Designing a nanobody against a Novosphingobium thioesterase domain-containing protein

Target sequence: MDGVEVGLQAEEHLANDNLGIVHGGAMMTFADMALGCGVGHALRKGEPLGDPAHSRFVTAQLQVHFVSAAQVGEFILCRPEVVRATSSMVFMRGLIEAAGRTVASVDGIFKLLGTSKARA

Starting nanobody, numbered sequentially along the chain: QVQLAESGGGLVQAGGSLRLSCAASGRTFIIFEMGWFRQAPGKERDFVAGIRWASGSTYYADSVKGRFTITRDNYKNTLYLQMDSLKPEDTAVYYCKGFIADLDTGVYDFVWGQGTLVTVSS

Folding the sequences together gives this model.
Amino acid sequence: MDGVEVGLQAEEHLANDNLGIVHGGAMMTFADMALGCGVGHALRKGEPLGDPAHSRFVTAQLQVHFVSAAQVGEFILCRPEVVRATSSMVFMRGLIEAAGRTVASVDGIFKLLGTSKARA
Amino acid sequence: QVQLAESGGGLVQAGGSLRLSCAASGRTFIIFEMGWFRQAPGKERDFVAGIRWASGSTYYADSVKGRFTITRDNYKNTLYLQMDSLKPEDTAVYYCKGFIADLDTGVYDFVWGQGTLVTVSS
Repeated sequence: MDGVEVGLQAEEHLANDNLGIVHGGAMMTFADMALGCGVGHALRKGEPLGDPAHSRFVTAQLQVHFVSAAQVGEFILCRPEVVRATSSMVFMRGLIEAAGRTVASVDGIFKLLGTSKARA
Repeated sequence: QVQLAESGGGLVQAGGSLRLSCAASGRTFIIFEMGWFRQAPGKERDFVAGIRWASGSTYYADSVKGRFTITRDNYKNTLYLQMDSLKPEDTAVYYCKGFIADLDTGVYDFVWGQGTLVTVSS
């Protein structure tokens, strides 16, 4: 399995009360989590929750270009893609889609913080 | 800050069943994926079963397919492992592992529980 999909059901609490569209802030939060999920998947190098050394990481940069609105009731989807991974950084991109439309294009840079402390 | 706590281990006869639980706790967090691993004495920690949290999609190591069932309760943030038709070679410490984002710190992390011992006697 080479890719990952991340989805969000656009519920009313995510919307602007006056317009019935998903708030830009909620879309930015979704973008961060979708790309972050993609980083986690890439760090496993294809192993499903295997026991390789995994790094903790944080978002260092996030950019979202809003192309169109996502409406309440739509299912919002992102397929994050690795642009490049280095020893300290992972560069990510993706498209956020709803009902076959592009809602946003997204880019993110994630900084690797080192391995988790779970084992000796 | 997210912590995983396993429970449900114990002593059981071969052919018997056990159900393990793993509760995720913390302030505000998102679970992306969780799974079970096990470590028999003198051996490395091996993958047992995993579940993608949002979709509920499951996957298993060949050695447990058909005998073990992984499930989750999204409301309780709890992962389960139903172990049926247990064999002495299933004896191990069972560990819960999660891929989780802590929303208070913004940190994405792979978190382990402390483990629960399962002993299967012949």

All structures here were modelled, and computation rather than experiment decided whether a mutation helped, harmed or preserved binding.

Trial 1. The CDR3 mutations K97→H, F99→L, V107→W and Y108→K were predicted to weaken binding greatly. No reliable pose emerged. Originally, binder Y108 hydrogen-bonded to target D32 and lay against target G36 and F57, while binder F99 covered target C37, G40 and F57. Removing both rings probably stripped a hydrophobic patch, although the other mutations may have contributed. The starting design remained the incumbent, the best so far.

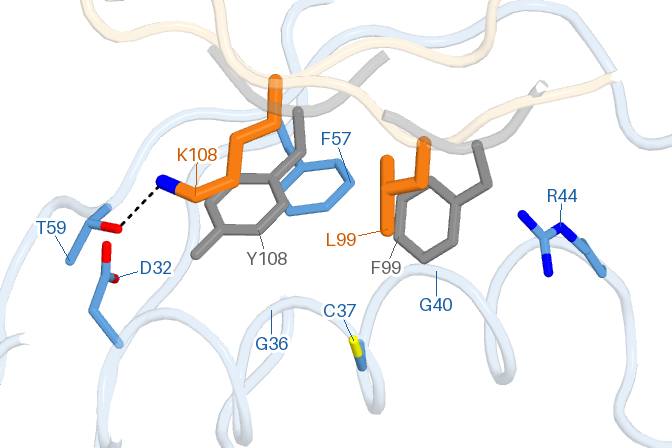
Y108→K and F99→L near target D32, G36, C37 and F57, with old side chains gray, new ones orange and target residues blue. The close-ups each come from a single predicted structure, whose polar contacts are dashed; some don't hold up in repeat predictions, and the text doesn't count them.

Trial 2. With G35→S, F99→T, V107→D and F110→H, computed binding fell steeply. The variant could not be placed with confidence. Binder V107 had rested on target R56, V58 and L113, and binder F110 on target G40 and R44. Making these positions and F99 polar plausibly sacrificed nonpolar burial.

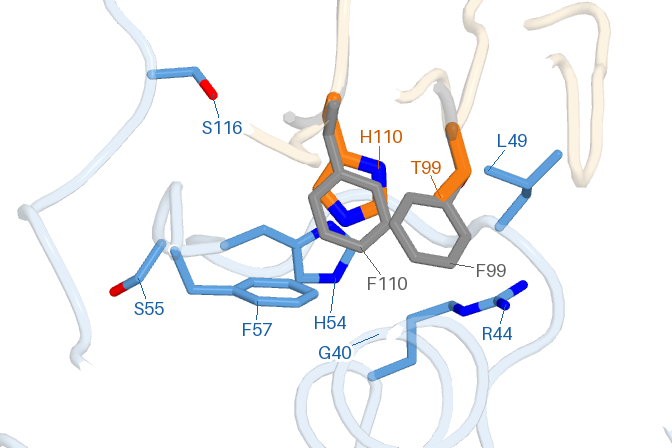
F110→H and F99→T, overlaid on the earlier design's pose, near target G40, R44 and F57.

Trial 3. E33→R and F110→W were predicted to weaken binding severely. In the incumbent, CDR1 residue E33 formed a salt bridge with target R44. An arginine there would face a like charge, and tryptophan might crowd the site of binder F110. Without a dependable pose, both explanations remained conjecture.

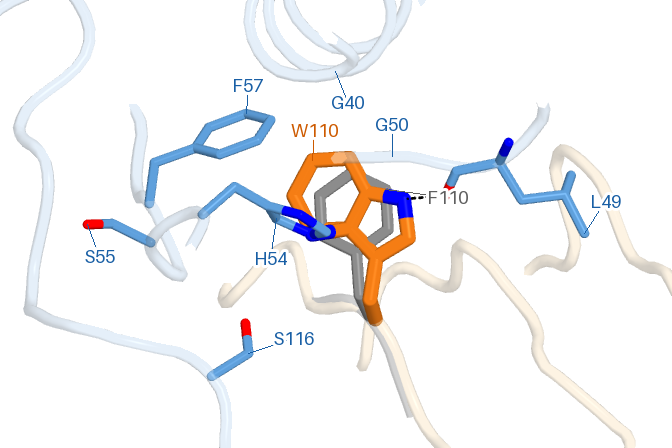
F110→W among target G40, L49, S55 and F57.

Trial 4. Computed binding dropped sharply with E33→K, M34→L, K97→R and F99→A. The model settled on no convincing complex. The charge facing target R44 was again reversed, and alanine removed nearly all of binder F99's side chain. Either seemed a likelier cause than the change at binder M34, which had only grazed target L49.

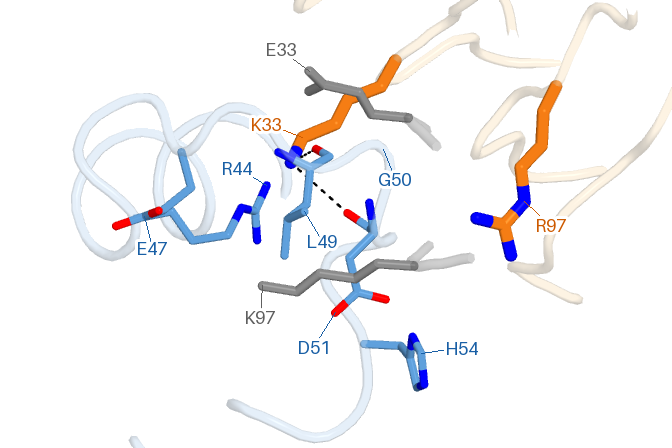
E33→K and K97→R near target R44, L49, G50 and D51.

Trial 5. I30→F in CDR1 and A101→L in CDR3 were predicted to strengthen binding. Binder F30 lay against target M33, as the isoleucine had, and binder L101 brushed the same methionine, where alanine had made no lasting contact. Methionine's flexible, nonpolar side chain suits aromatic and aliphatic partners, so fuller coverage may explain the gain. Neither mutation was tested alone, and both entered the new incumbent.

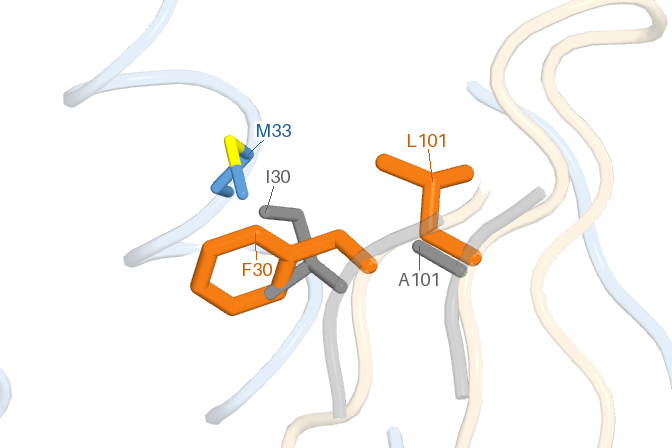
I30→F and A101→L beside target M33.

Trial 6. F99→S and F110→N sent computed binding far down. No trustworthy pose remained. In the incumbent, binder F110 reached target G40, R44, L49 and S55, and both phenylalanines touched G40. Glycine leaves room for a ring to lie close against a helix, a space that small polar side chains would probably fill poorly.

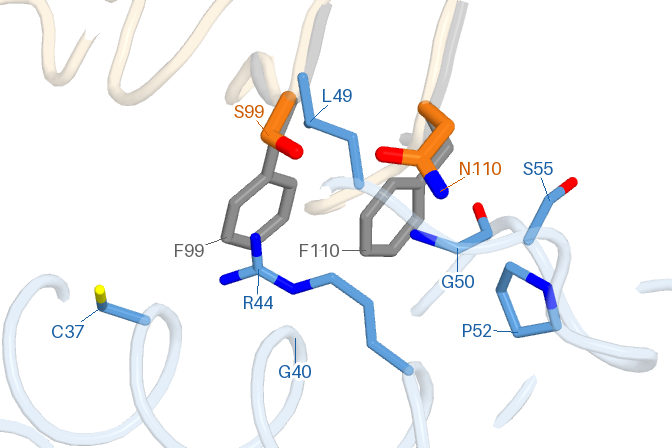
F110→N and F99→S, overlaid on the earlier design's pose, near target C37, G40, R44 and L49.

Trial 7. E33→F and K97→I were predicted to weaken binding. Binder F33 leaned on target R44 without the salt bridge. Binder I97 touched target P52, but lost lysine's hydrogen bond to the backbone of target L49. New packing by binder F47 on target L49 and binder W112 on target P52 apparently did not repay the lost polar interactions.

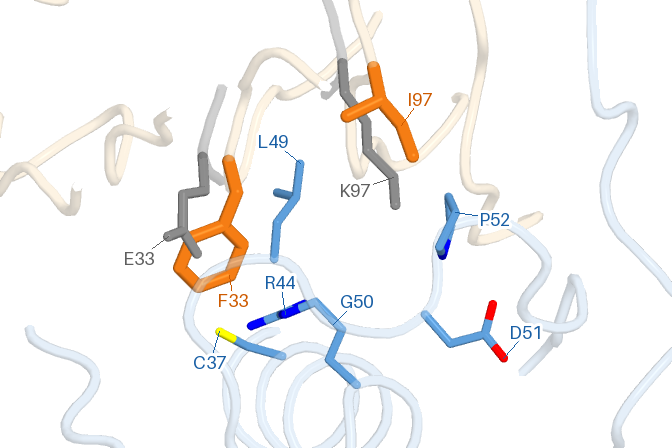
K97→I and E33→F near target R44, L49 and P52.

Trial 8. F32→I, G35→Y, F99→V and G106→S lowered computed binding drastically. The binder's placement became uncertain. Its F32 had covered target M33 and C37, sharing the latter with binder F99, and shorter branched side chains might not reach as far. Enlarging two glycines that already skimmed the target could also have caused crowding.

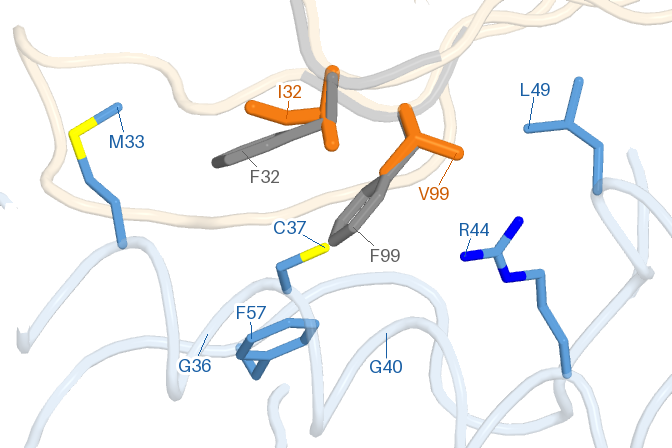
F32→I and F99→V, overlaid on the earlier design's pose, near target M33, C37, G40 and F57.

Trial 9. A large predicted loss of binding followed F30→T, F32→R, V107→P and D109→S. No credible pose was found. The CDR1 mutations offered polar or charged groups to nonpolar target M33 and C37. Serine could not keep binder D109's salt bridge with target R56, and proline might have distorted CDR3. Their effects could not be separated.

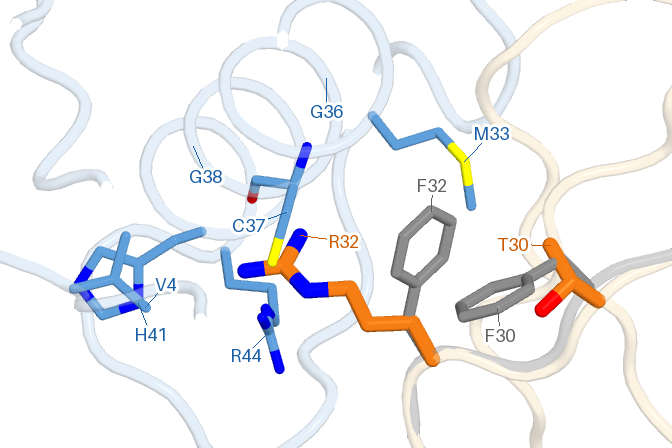
F32→R and F30→T, overlaid on the earlier design's pose, near target M33 and C37.

Trial 10. F30→L, F32→S, D109→S and F110→M were predicted to weaken binding heavily. Again there was no reliable complex to inspect. Leucine and methionine kept their positions hydrophobic, but the binder lost rings facing target M33, C37 and G40, along with the charge facing target R56. Shape may therefore matter as well as hydrophobicity.

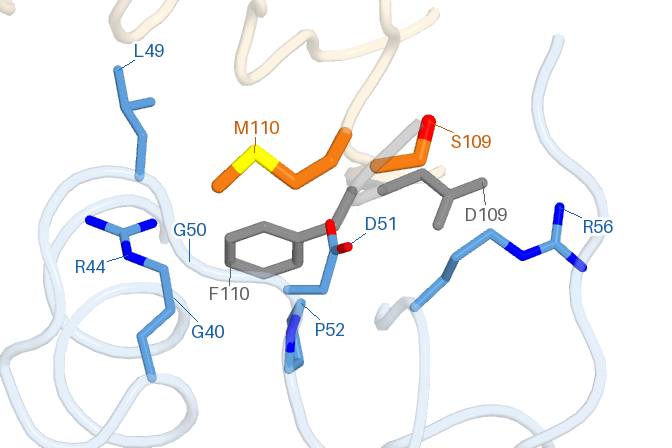
F110→M and D109→S near target G40, R44, L49 and R56.

Trial 11. K97→R and Y108→F left computed binding about the same. Binder R97 exchanged its contacts with target L49 for a salt bridge with target D51. Binder F108 lost the hydrogen bonds to target D32, but packed against target D32, M33, G36, F57 and F110 and kept its backbone pairing with F57. The ring seemed more important than the hydroxyl, unless the arginine masked a loss. Neither mutation was retained.

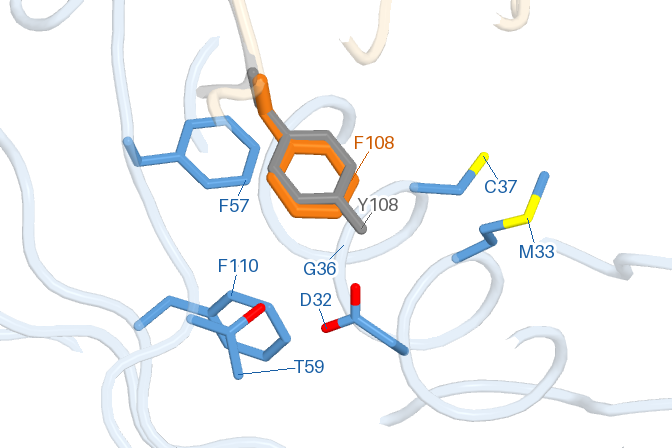
Y108→F among target D32, M33, G36 and F57.

Trial 12. With F30→W and D109→E, predicted binding held roughly level. Tryptophan sat on target M33 as phenylalanine had. Binder E109 still touched target R56, but lacked aspartate's salt bridge to it and hydrogen bond to target S55. Those polar contacts appeared dispensable, perhaps because water competes for them. The incumbent stayed.

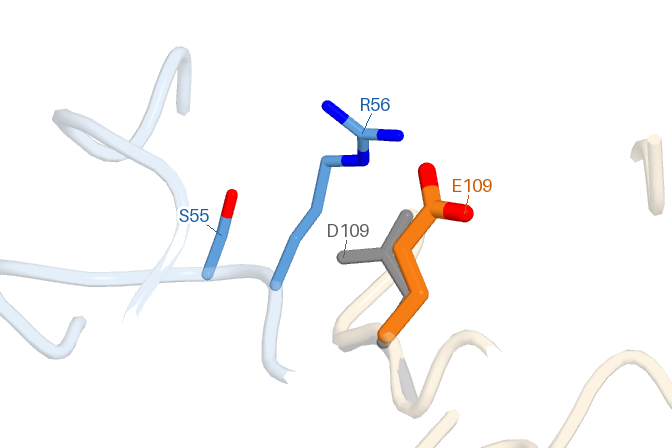
D109→E beside target S55 and R56.

Trial 13. F30→S and F32→P were predicted to weaken binding substantially. Both new residues still touched target M33, and binder P32 also reached target C37. Elsewhere, binder S55 met target F75, binder F99 gained target G36, and binder K97 stopped packing against target L49. Touching the same partners was apparently not enough: smaller side chains bury less surface, and proline may have strained CDR1.

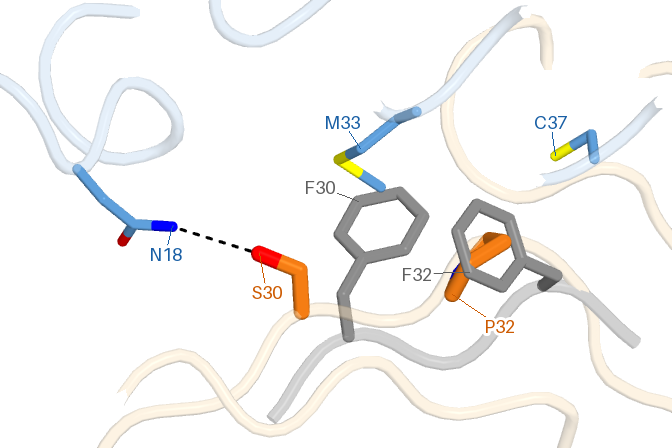
F32→P and F30→S near target M33 and C37.

Trial 14. Computed binding went down with F32→M and K97→Q. Binder M32 kept the contacts with target M33 and C37, while binder Q97 shifted from target L49 to G50, hydrogen-bonding to its backbone. Losing the rigid ring, losing the positive charge near target D51, or both could explain the decline.

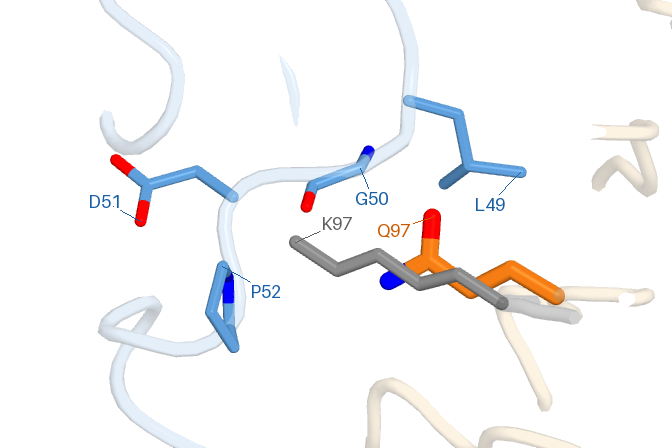
K97→Q beside target L49, G50, D51 and P52.

Trial 15. R52→K and A54→Q in CDR2, with I100→V and D109→E in CDR3, were predicted to strengthen binding. The first three positions had no persistent target contact before or after, and binder E109 lost its polar contacts as in trial 12, so the mutated residues' contacts did not explain the gain. The effect may have been indirect: binder K97 left target L49 for a salt bridge with target D51, and binder L101 settled more fully on target M33. All four mutations were carried forward.

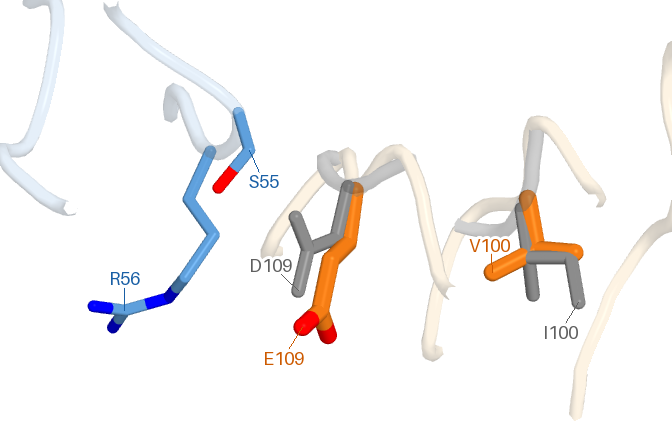
D109→E and I100→V, with target S55 and R56 drawn.

Trial 16. K97→F and Y108→D were predicted to weaken binding markedly. The variant had no dependable pose. Phenylalanine could keep neither binder K97's salt bridge with target D51 nor its hydrogen bond to the backbone of target G50. Aspartate removed binder Y108's ring and would probably repel target D32.

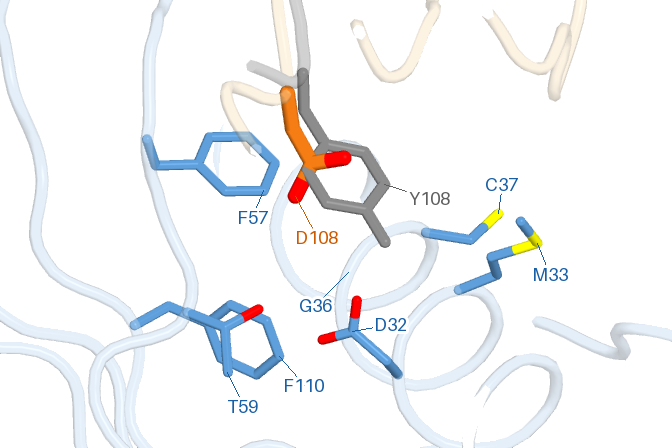
Y108→D near target D32, G36 and F57.

The best design came from trial 15 and was predicted to bind far more strongly than the start, through a confidently modelled interface. It carried I30→F, R52→K, A54→Q, I100→V, A101→L and D109→E.

Final sequence: QVQLAESGGGLVQAGGSLRLSCAASGRTFFIFEMGWFRQAPGKERDFVAGIKWQSGSTYYADSVKGRFTITRDNYKNTLYLQMDSLKPEDTAVYYCKGFVLDLDTGVYEFVWGQGTLVTVSS

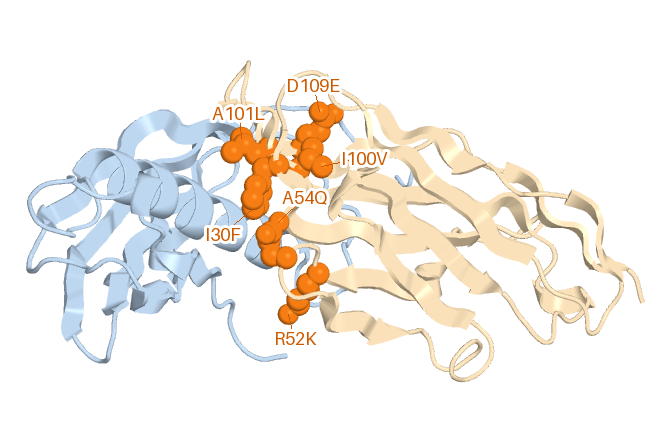
The final complex, with the target pale blue, the binder pale orange and side chains that differ from the start as orange spheres.

The predictions favor aromatic cover for the target's helical patch of M33, G36, C37 and G40 and the neighbouring F57. Binder F32, F99, Y108 and F110 provided it, with the last two also pairing their backbones with target F57 and S55. Phenylalanine was tolerated at binder position 108, whereas tryptophan at 110 appeared only in a much poorer variant. Over target M33, the predictions favor phenylalanine or tryptophan at binder position 30, together with leucine at 101. Binder V107 supplied a compact nonpolar contact with target R56 and V58.

Around this core, they favor an acid at binder position 33 for target R44, and lysine or arginine at 97 for the target's L49–D51 loop. Binder position 109 accepted aspartate or glutamate. They disfavor shrinking the core rings or making them polar, placing a positive charge opposite target R44 or a negative one opposite target D32, and neutralizing binder position 97. Because every trial combined mutations, these preferences are inferences from patterns across variants.